Substitutions in an antibody Fv against a Dictyostelium carrier domain-containing protein

The target, carrier domain-containing protein from Dictyostelium: MGKIDKSKNEEKLKKIIAKYLGTKIEKIELSTLITNTAETRPYGKLFELYAKIEKEFDIQVPVEDMDKIKTVLNCLNYINYHQEN

The starting Fv, with heavy (HC) and light (LC) chains each numbered sequentially: VH: DVQLQESGPSLVKPSQTLSLTCSVTGDSITSGAWSWIRKFPGNRLEYMGYVAYKDKTAYNPSLKSRISITRDTSKNQYYLDLNSVTTEDTATYYCANLDYDYWGQGTLVTVSA VL: DIVLTQSPATLSVTPGNSVSLSCRASQSVGKNLHWYQQKSHESPRLLIKFATTLESGIPSRFSGSGSGTDFTLSINSVETEDFGMYFCQQDGNFRFTFGGGTKLEIK

A model of the two together, with the target as the first chain:
């Protein structure tokens, strides 16, 4: 049972989001939106994004919770909470 | 070419379970989200729900206690079960994948005593 | 859920004239608003995706505009094959919804 490394989680998440958005990690801020892109239909890349997050952070994200996650910060808080609990 | 085809009963009695099958050919259902949508008399459309990767589901809240959408990837089929139907559930039922604009032909299901 | 309100419910038009159909969302969907056409005895067909992008194979007389909560489908010089039902659909969240529809009919 290791303690949650929130700084490491932020770095990992930003790398995943940068790849998902097709941009450099330096352009990813905590306020960056992940659900309001023109290509966020759930059949496409957004479900791939969540599958990568679930695997990387060893968490599960039910679809009803996905609606609550709009920004990188929202996603990071979700990850940190569900790794602690 | 991708084809979606609905199958199941055309007549269901009130209080019974409406069960439909969508058979998919030309593409695999293992990825993406696979939907059920219905059109009421009077031409309103209602999005019912979908089943997606890892069997994740999303359902219309008005149906949440009555609806189940499942899949069998080995048969490349996905299913609608709607419990405790009433005459208000009479509609044409479509299976669909909206990301690619795939639609079945639709099947009329009448709920009548 | 996000309610999509379409107006008018019925729109009567003489072929050759132009029309606009309205869809208003109860909360912002960004650009995640799509337009479908359904003719009698057919399955729905996608016309416009992401509010403004014309689907391949759809005539250029169709166009879409808007973002957030207010959206418009425009048909420039309506043709006889355009009569039928038009629906907006949102996927700005994971609980997709359709609007109530607008019937486009000959005047």
């Amino acid at each position: 049972m290791g303690k949650i490394d929130k700084s490491k989680n932020e770095e990992k998440l930003k790398k995943i989001i940068a790849k998902y958005l097709g941009t450099k990690i330096e352009k990813i801020e905590l306020s960056t939106l992940i659900t309001n892109t023109a290509e966020t239909r759930p059949y496409g890349k957004l479900f791939e994004l969540y599958a990568k997050i679930e695997k990387e952070f060893d968490i599960q994200v039910p679809v009803e919770d996905m609606d609550k996650i709009k920004t990188v910060l929202n996603c990071l808080n979700y990850i940190n909470y569900h790794q602690e609990n | 070419d991708v084809q979606l085809q609905e199958s199941g009963p055309s007549l269901v009695k009130p209080s019974q379970t409406l069960s439909l099958t969508c058979s998919v050919t030309g593409d695999s259902i293992t990825s993406g989200a696979w939907s059920w949508i219905r059109k009421f008399p009077g031409n309103r459309l209602e999005y019912m729900g979908y089943v997606a990767y890892k069997d994740k589901t999303a359902y219309n809240p008005s149906l949440k206690s009555r609806i189940s959408i499942t899949r069998d990837t080995s048969k490349n089929q996905y299913y609608l079960d709607l419990n405790s139907v009433t005459t208000e559930d009479t509609a044409t039922y479509y299976c669909a994948n909206l990301d690619y604009d795939y639609w079945g032909q639709g099947t009329l299901v009448t709920v009548s005593a | 859920d996000i309610v999509l309100t379409q107006s008018p419910a019925t729109l009567s038009v003489t072929p050759g004239n132009s029309v606009s159909l309205s869809c208003r969302a109860s909360q912002s969907v960004g650009k995640n608003l799509h337009w479908y056409q359904q003719k009698s005895h057919e399955s729905p067909r996608l016309l416009i995706k992401f509010a403004t992008t014309l689907e391949s194979g759809i005539p250029s007389r169709f166009s879409g505009s808007g973002s957030g909560t207010d959206f418009t489908l425009s048909i420039n010089s309506v043709e006889t094959e355009d009569f039928g039902m038009y629906f907006c659909q949102q996927d700005g969240n994971f609980r997709f919804t359709f609007g109530g529809g607008t019937k486009l009919e000959i005047k």

All structures and outcomes here are computed predictions, judged at the interface, and none is a measurement.

1. Would LC N32D leave binding unaffected? In the starting design, our reference, this asparagine only grazes target T35, T37 and T40. Result: Yes, predicted binding is essentially unchanged. The aspartate rests against target T37, probably too peripheral a contact to matter.

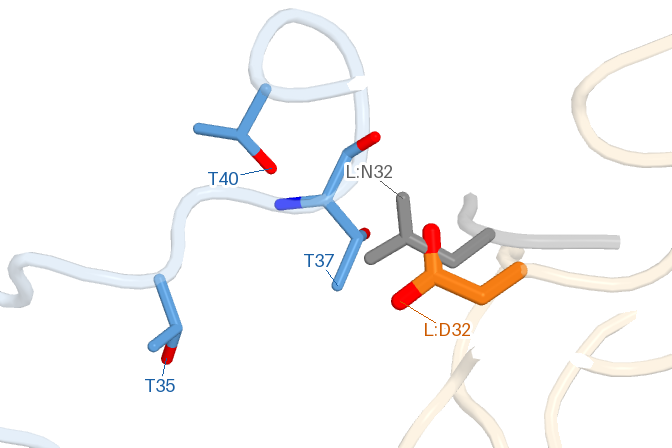
LC N32D near target T35, T37 and T40, with the old side chain gray, the new one orange and target residues blue. Each close-up shows one of several predicted models, with close polar atoms joined by dashes; the discussion ignores those that don't recur across predictions.

2. Up, down or flat: binding after HC A33G/LC F96D? The alanine touches target Y43 and F47, and the phenylalanine lies against Y43. Result: Far down, in the prediction. The complex cannot be placed reliably, so its contacts are unknown. Removing nonpolar surface and adding charge beside target Y43 may both hurt.

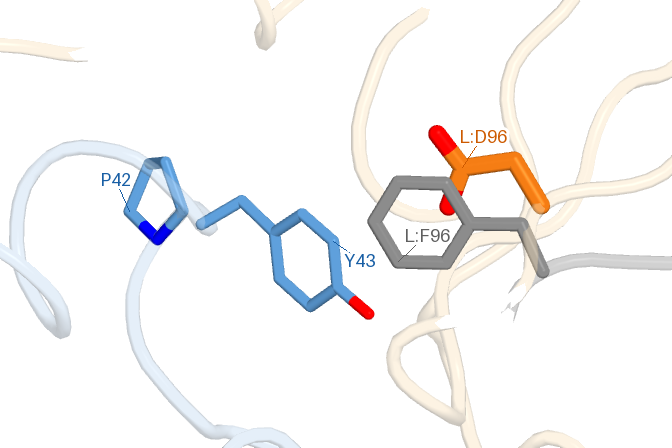
LC F96D with target P42 and Y43.

3. Where does LC H34K/F96G land relative to the reference? The histidine contacts target R41, and the phenylalanine target Y43. Result: Below it in predicted binding. Neither replacement holds a contact, and target R41 loses hydrogen bonds to HC L98 and LC Q89. Lysine could repel that arginine, while glycine takes a ring away from target Y43.

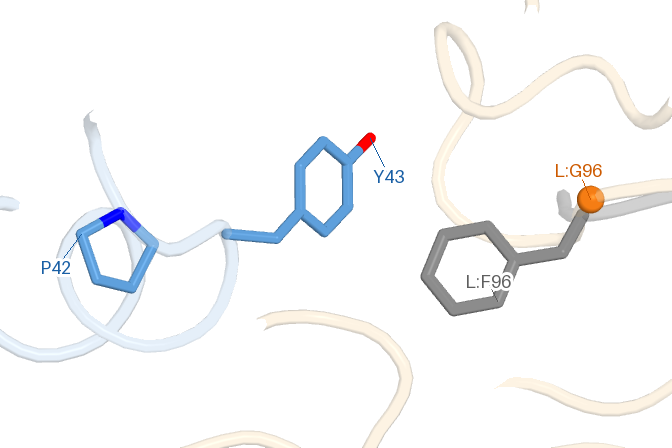
LC F96G with target P42 and Y43.

4. Is HC L98I/LC F94L worth pursuing? HC L98 touches target Y43 and hydrogen-bonds to R41 through its backbone. LC F94 meets target P42, L46, F47, V63, M66 and D67. Result: Yes, it is predicted to bind better and becomes the reference. HC I98 keeps the hydrogen bond and now leans on target R41, while LC L94 trades target P42 and F47 for Y43. HC D99 and Y100 reach target P42. The loops may seat better, though neither substitution can be credited alone.

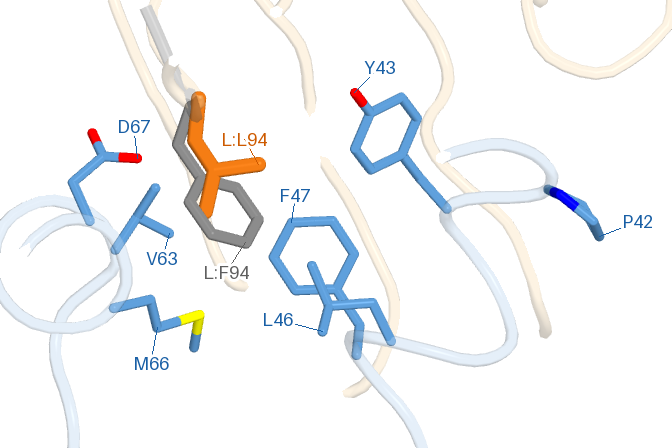
LC F94L among target P42, Y43, L46, F47, V63, M66 and D67.

5. Does HC A52I improve complementarity? The alanine, in CDR-H2, touches only target F47. Result: Yes, predicted binding improves, and this candidate is the new reference. Isoleucine spans target F47 and V63, apparently filling hydrophobic space that alanine leaves open. Next door, HC Y53 gains hydrogen bonds to target E54 and the A51 backbone.

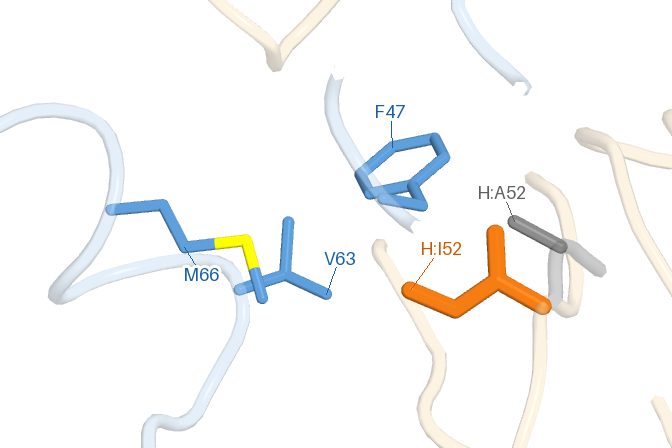
HC A52I with target F47, V63 and M66.

6. Does HC I52Y/D99L tighten or loosen the modelled complex? The isoleucine bridges target F47 and V63. The aspartate, in CDR-H3, touches target P42 and Y43 and hydrogen-bonds to the Y43 backbone. Result: It loosens it greatly. Tyrosine keeps both contacts and leucine meets target R41 and Y43, but HC Y53 and K56 lose their bonds to the target backbone. The ring may crowd CDR-H2, and losing the aspartate may add to the cost.

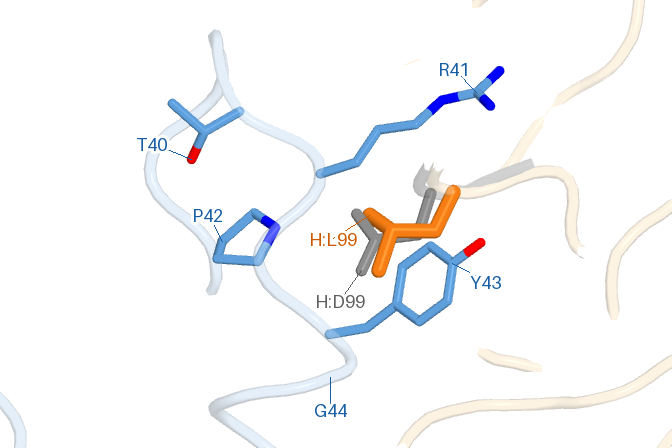
HC D99L beside target T40, R41, P42, Y43 and G44.

7. Is it true that HC K56R leaves binding unaffected? The lysine forms a salt bridge with target E54 and a hydrogen bond to the V61 backbone. Result: Yes, predicted binding holds about level, so lysine stays. Arginine keeps the salt bridge and hydrogen-bonds to target Q60 instead, suggesting that either positive side chain serves.

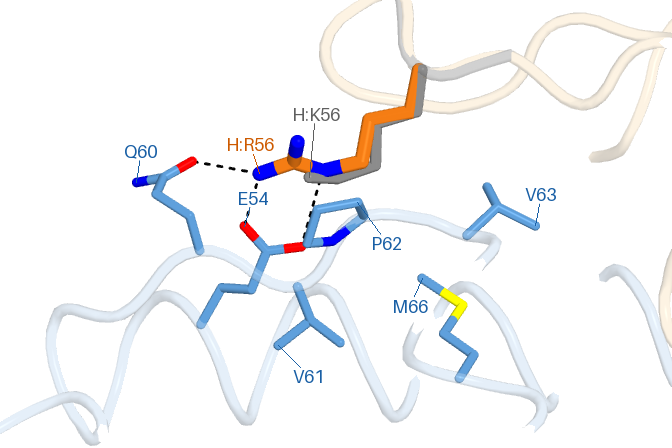
HC K56R with target E54, Q60, V61, V63 and M66.

8. Does binding go up, down or stay flat with HC Y50I/Y53F? HC Y50 touches target F47. HC Y53 covers target F47, Y50, A51 and E54, hydrogen-bonding to the last two. Result: Down, as predicted by the model. Isoleucine still touches target F47 and phenylalanine keeps the packing, but without a hydroxyl both hydrogen bonds go. LC L94 also loses target L46, V63 and M66. Either loss could explain the drop.

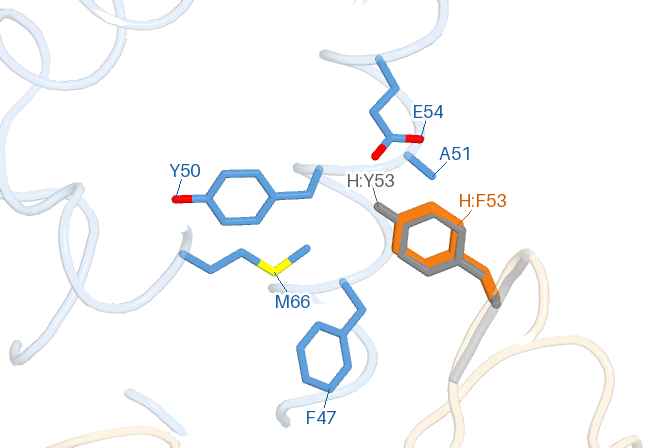
HC Y53F against target F47, Y50, A51, E54 and M66.

9. Where does HC I52A/D99S stand against the reference? The isoleucine contacts target F47 and V63, and the aspartate target P42 and Y43. Result: Below it in modelled binding. Alanine no longer reaches target V63, serine retains only P42, and HC Y53 loses its hydrogen bonds. This likely undoes the gain from candidate 5, leaving serine's share uncertain.

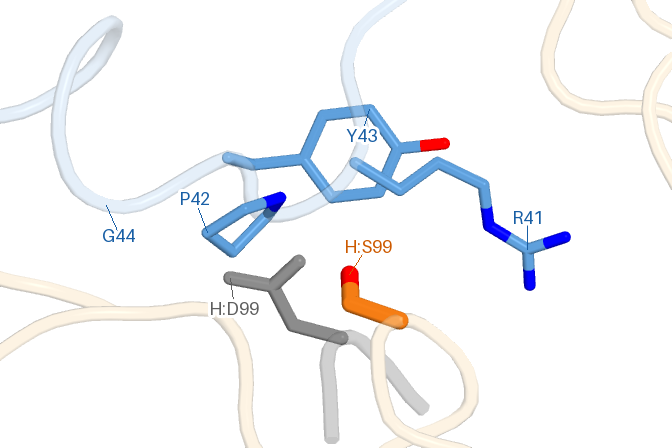
HC D99S beside target R41, P42, Y43 and G44.

10. Is HC I52F/LC L94F worth pursuing? Both current residues touch target F47 and V63, and the leucine also meets Y43, L46, M66 and D67. Result: No, it is expected to bind worse. The rings preserve these contacts and HC F52 adds target M66, but HC Y53 loses its bond to the target A51 backbone. Two rings may be too bulky for this shared patch.

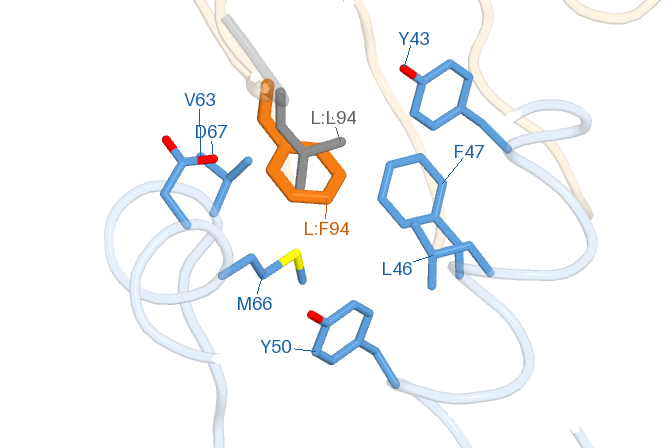
LC L94F among target Y43, L46, F47, V63, M66 and D67.

11. Does HC K54G make a better fit to the target? The lysine forms a salt bridge with target E54. Result: No, predicted binding is about the same, and the reference stands. Glycine makes no lasting contact. The bridge may be dispensable because HC K56 and Y53 also engage that glutamate.

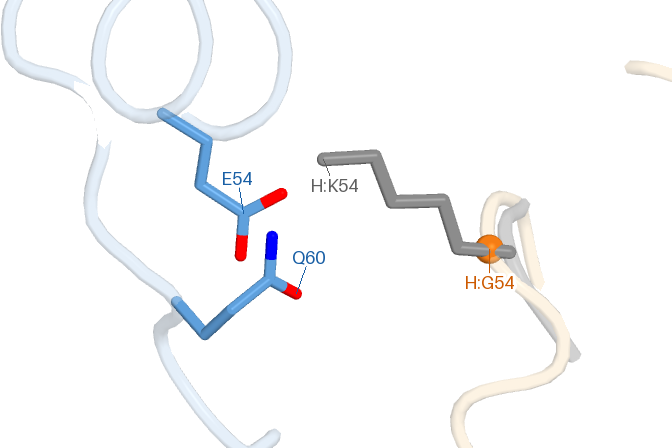
HC K54G near target E54 and Q60.

12. In the model, does HC Y53R/D99R tighten or loosen the complex? The tyrosine lies across target F47, Y50, A51 and E54, and the aspartate meets target P42 and Y43. Result: It loosens it sharply. HC R53 retains only target A51, while HC R99 still touches target P42 and Y43. Lost aromatic packing and new positive charge near target R41 are both plausible causes.

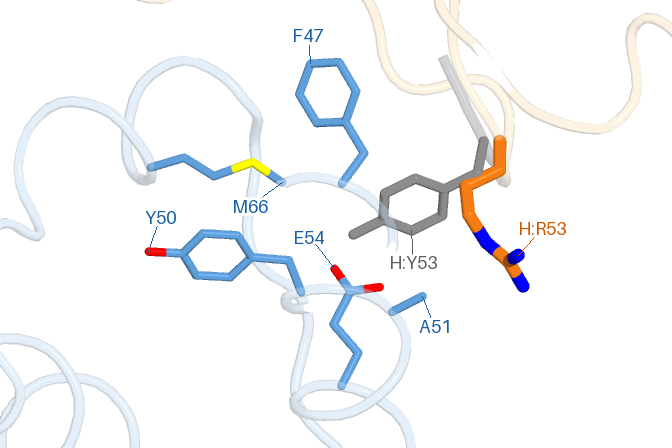
HC Y53R with target F47, Y50, A51, E54 and M66.

13. Would binding be unaffected by LC F50L? This CDR-L2 ring rests on the target loop from A38 to R41. Result: Yes, the prediction barely moves, and phenylalanine stays. Leucine merely brushes target T40, so the ring's packing appears to contribute little.

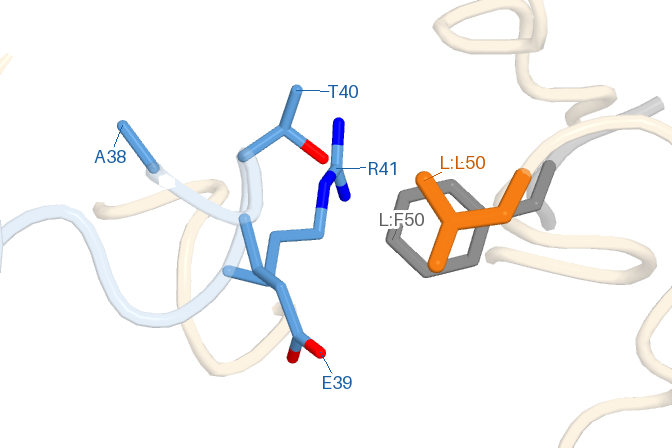
LC F50L beside target A38, E39, T40 and R41.

14. Up, down or flat after HC Y53P/LC F50Y? The tyrosine packs and hydrogen-bonds along the target helix from F47 to E54, and the phenylalanine covers target A38 to R41. Result: Predicted binding goes down. LC Y50 adds hydrogen bonds to the backbone of target T40 and R41, but proline only skims target F47 and E48. The lost helix contacts probably outweigh any gain.

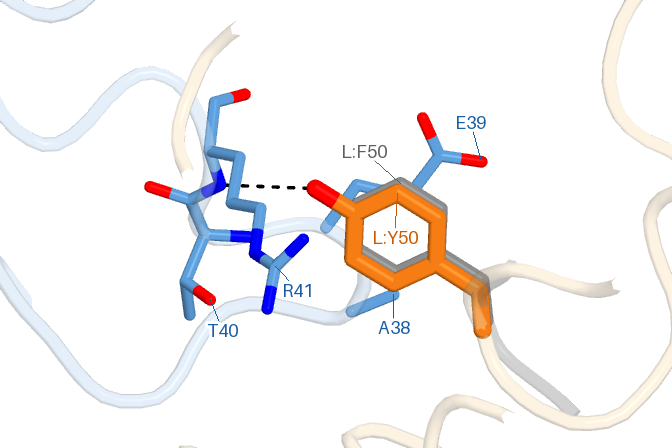
LC F50Y beside target A38, E39, T40 and R41.

15. Where does HC Y53R alone land relative to the reference? The tyrosine contacts target F47, Y50, A51 and E54. Result: Below it in computed binding. Arginine touches target A51 and forms a salt bridge with E48, apparently a poor exchange for the ring and hydroxyl. The drop is smaller than in candidate 12, implying that HC D99R adds harm there.

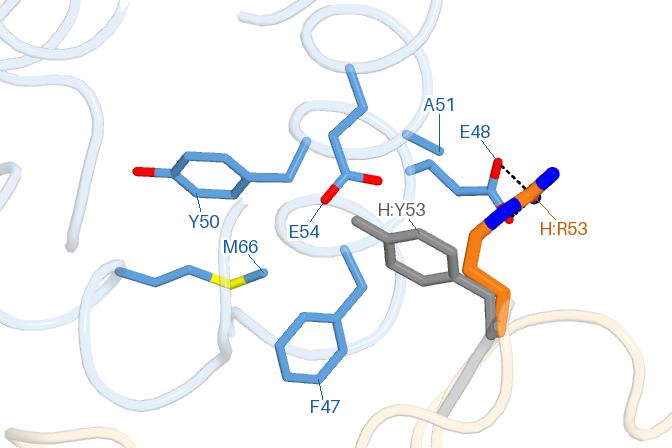
HC Y53R with target F47, E48, Y50, A51 and E54.

16. Is LC N32D/H34L worth pursuing? The asparagine grazes target A38, and the histidine touches target R41. Result: Not for binding, which is predicted to stay about level. Aspartate brushes target N36, leucine holds no contact, and target R41 loses its hydrogen bond to LC Y36. The contacts do not explain why this costs so little.

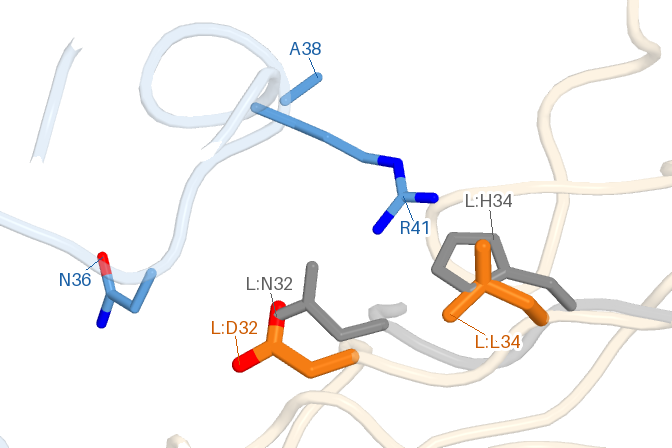
LC N32D/H34L with target N36, A38 and R41.

The best design is candidate 5, carrying HC A52I/L98I and LC F94L. It has a confidently modelled interface and is predicted to bind far better than the start.

Its sequence: VH: DVQLQESGPSLVKPSQTLSLTCSVTGDSITSGAWSWIRKFPGNRLEYMGYVIYKDKTAYNPSLKSRISITRDTSKNQYYLDLNSVTTEDTATYYCANIDYDYWGQGTLVTVSA VL: DIVLTQSPATLSVTPGNSVSLSCRASQSVGKNLHWYQQKSHESPRLLIKFATTLESGIPSRFSGSGSGTDFTLSINSVETEDFGMYFCQQDGNLRFTFGGGTKLEIK

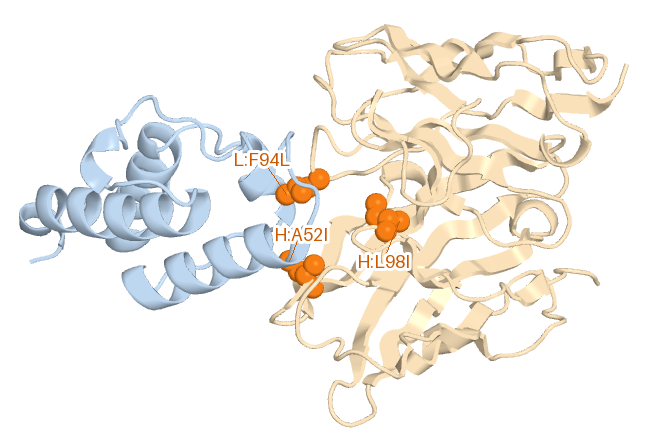
The final complex, with the target pale blue, the binder pale orange and side chains that differ from the start as orange spheres.

What does this target want? On its hydrophobic patch of Y43, L46, F47, V63 and M66, the predictions favor branched aliphatic side chains: isoleucine at HC 52 and leucine at LC 94, the latter introduced alongside HC I98. They also favor tyrosine at HC 53, with both ring and hydroxyl engaging the target helix. Target Y43 sits against LC F96 and HC D99, and every candidate replacing either fares worse, though always with a second substitution.

Among the charged sites, target E54 accepts lysine or arginine at HC 56. Target R41 pairs with LC D91 and Q89, neither of which is varied here. HC 54 and LC 32 and 50 look tolerant, as does LC 34 to leucine. The predictions argue against replacing HC Y53 and, less certainly, against rings at HC 52, arginine at HC 99, and glycine or aspartate at LC 96.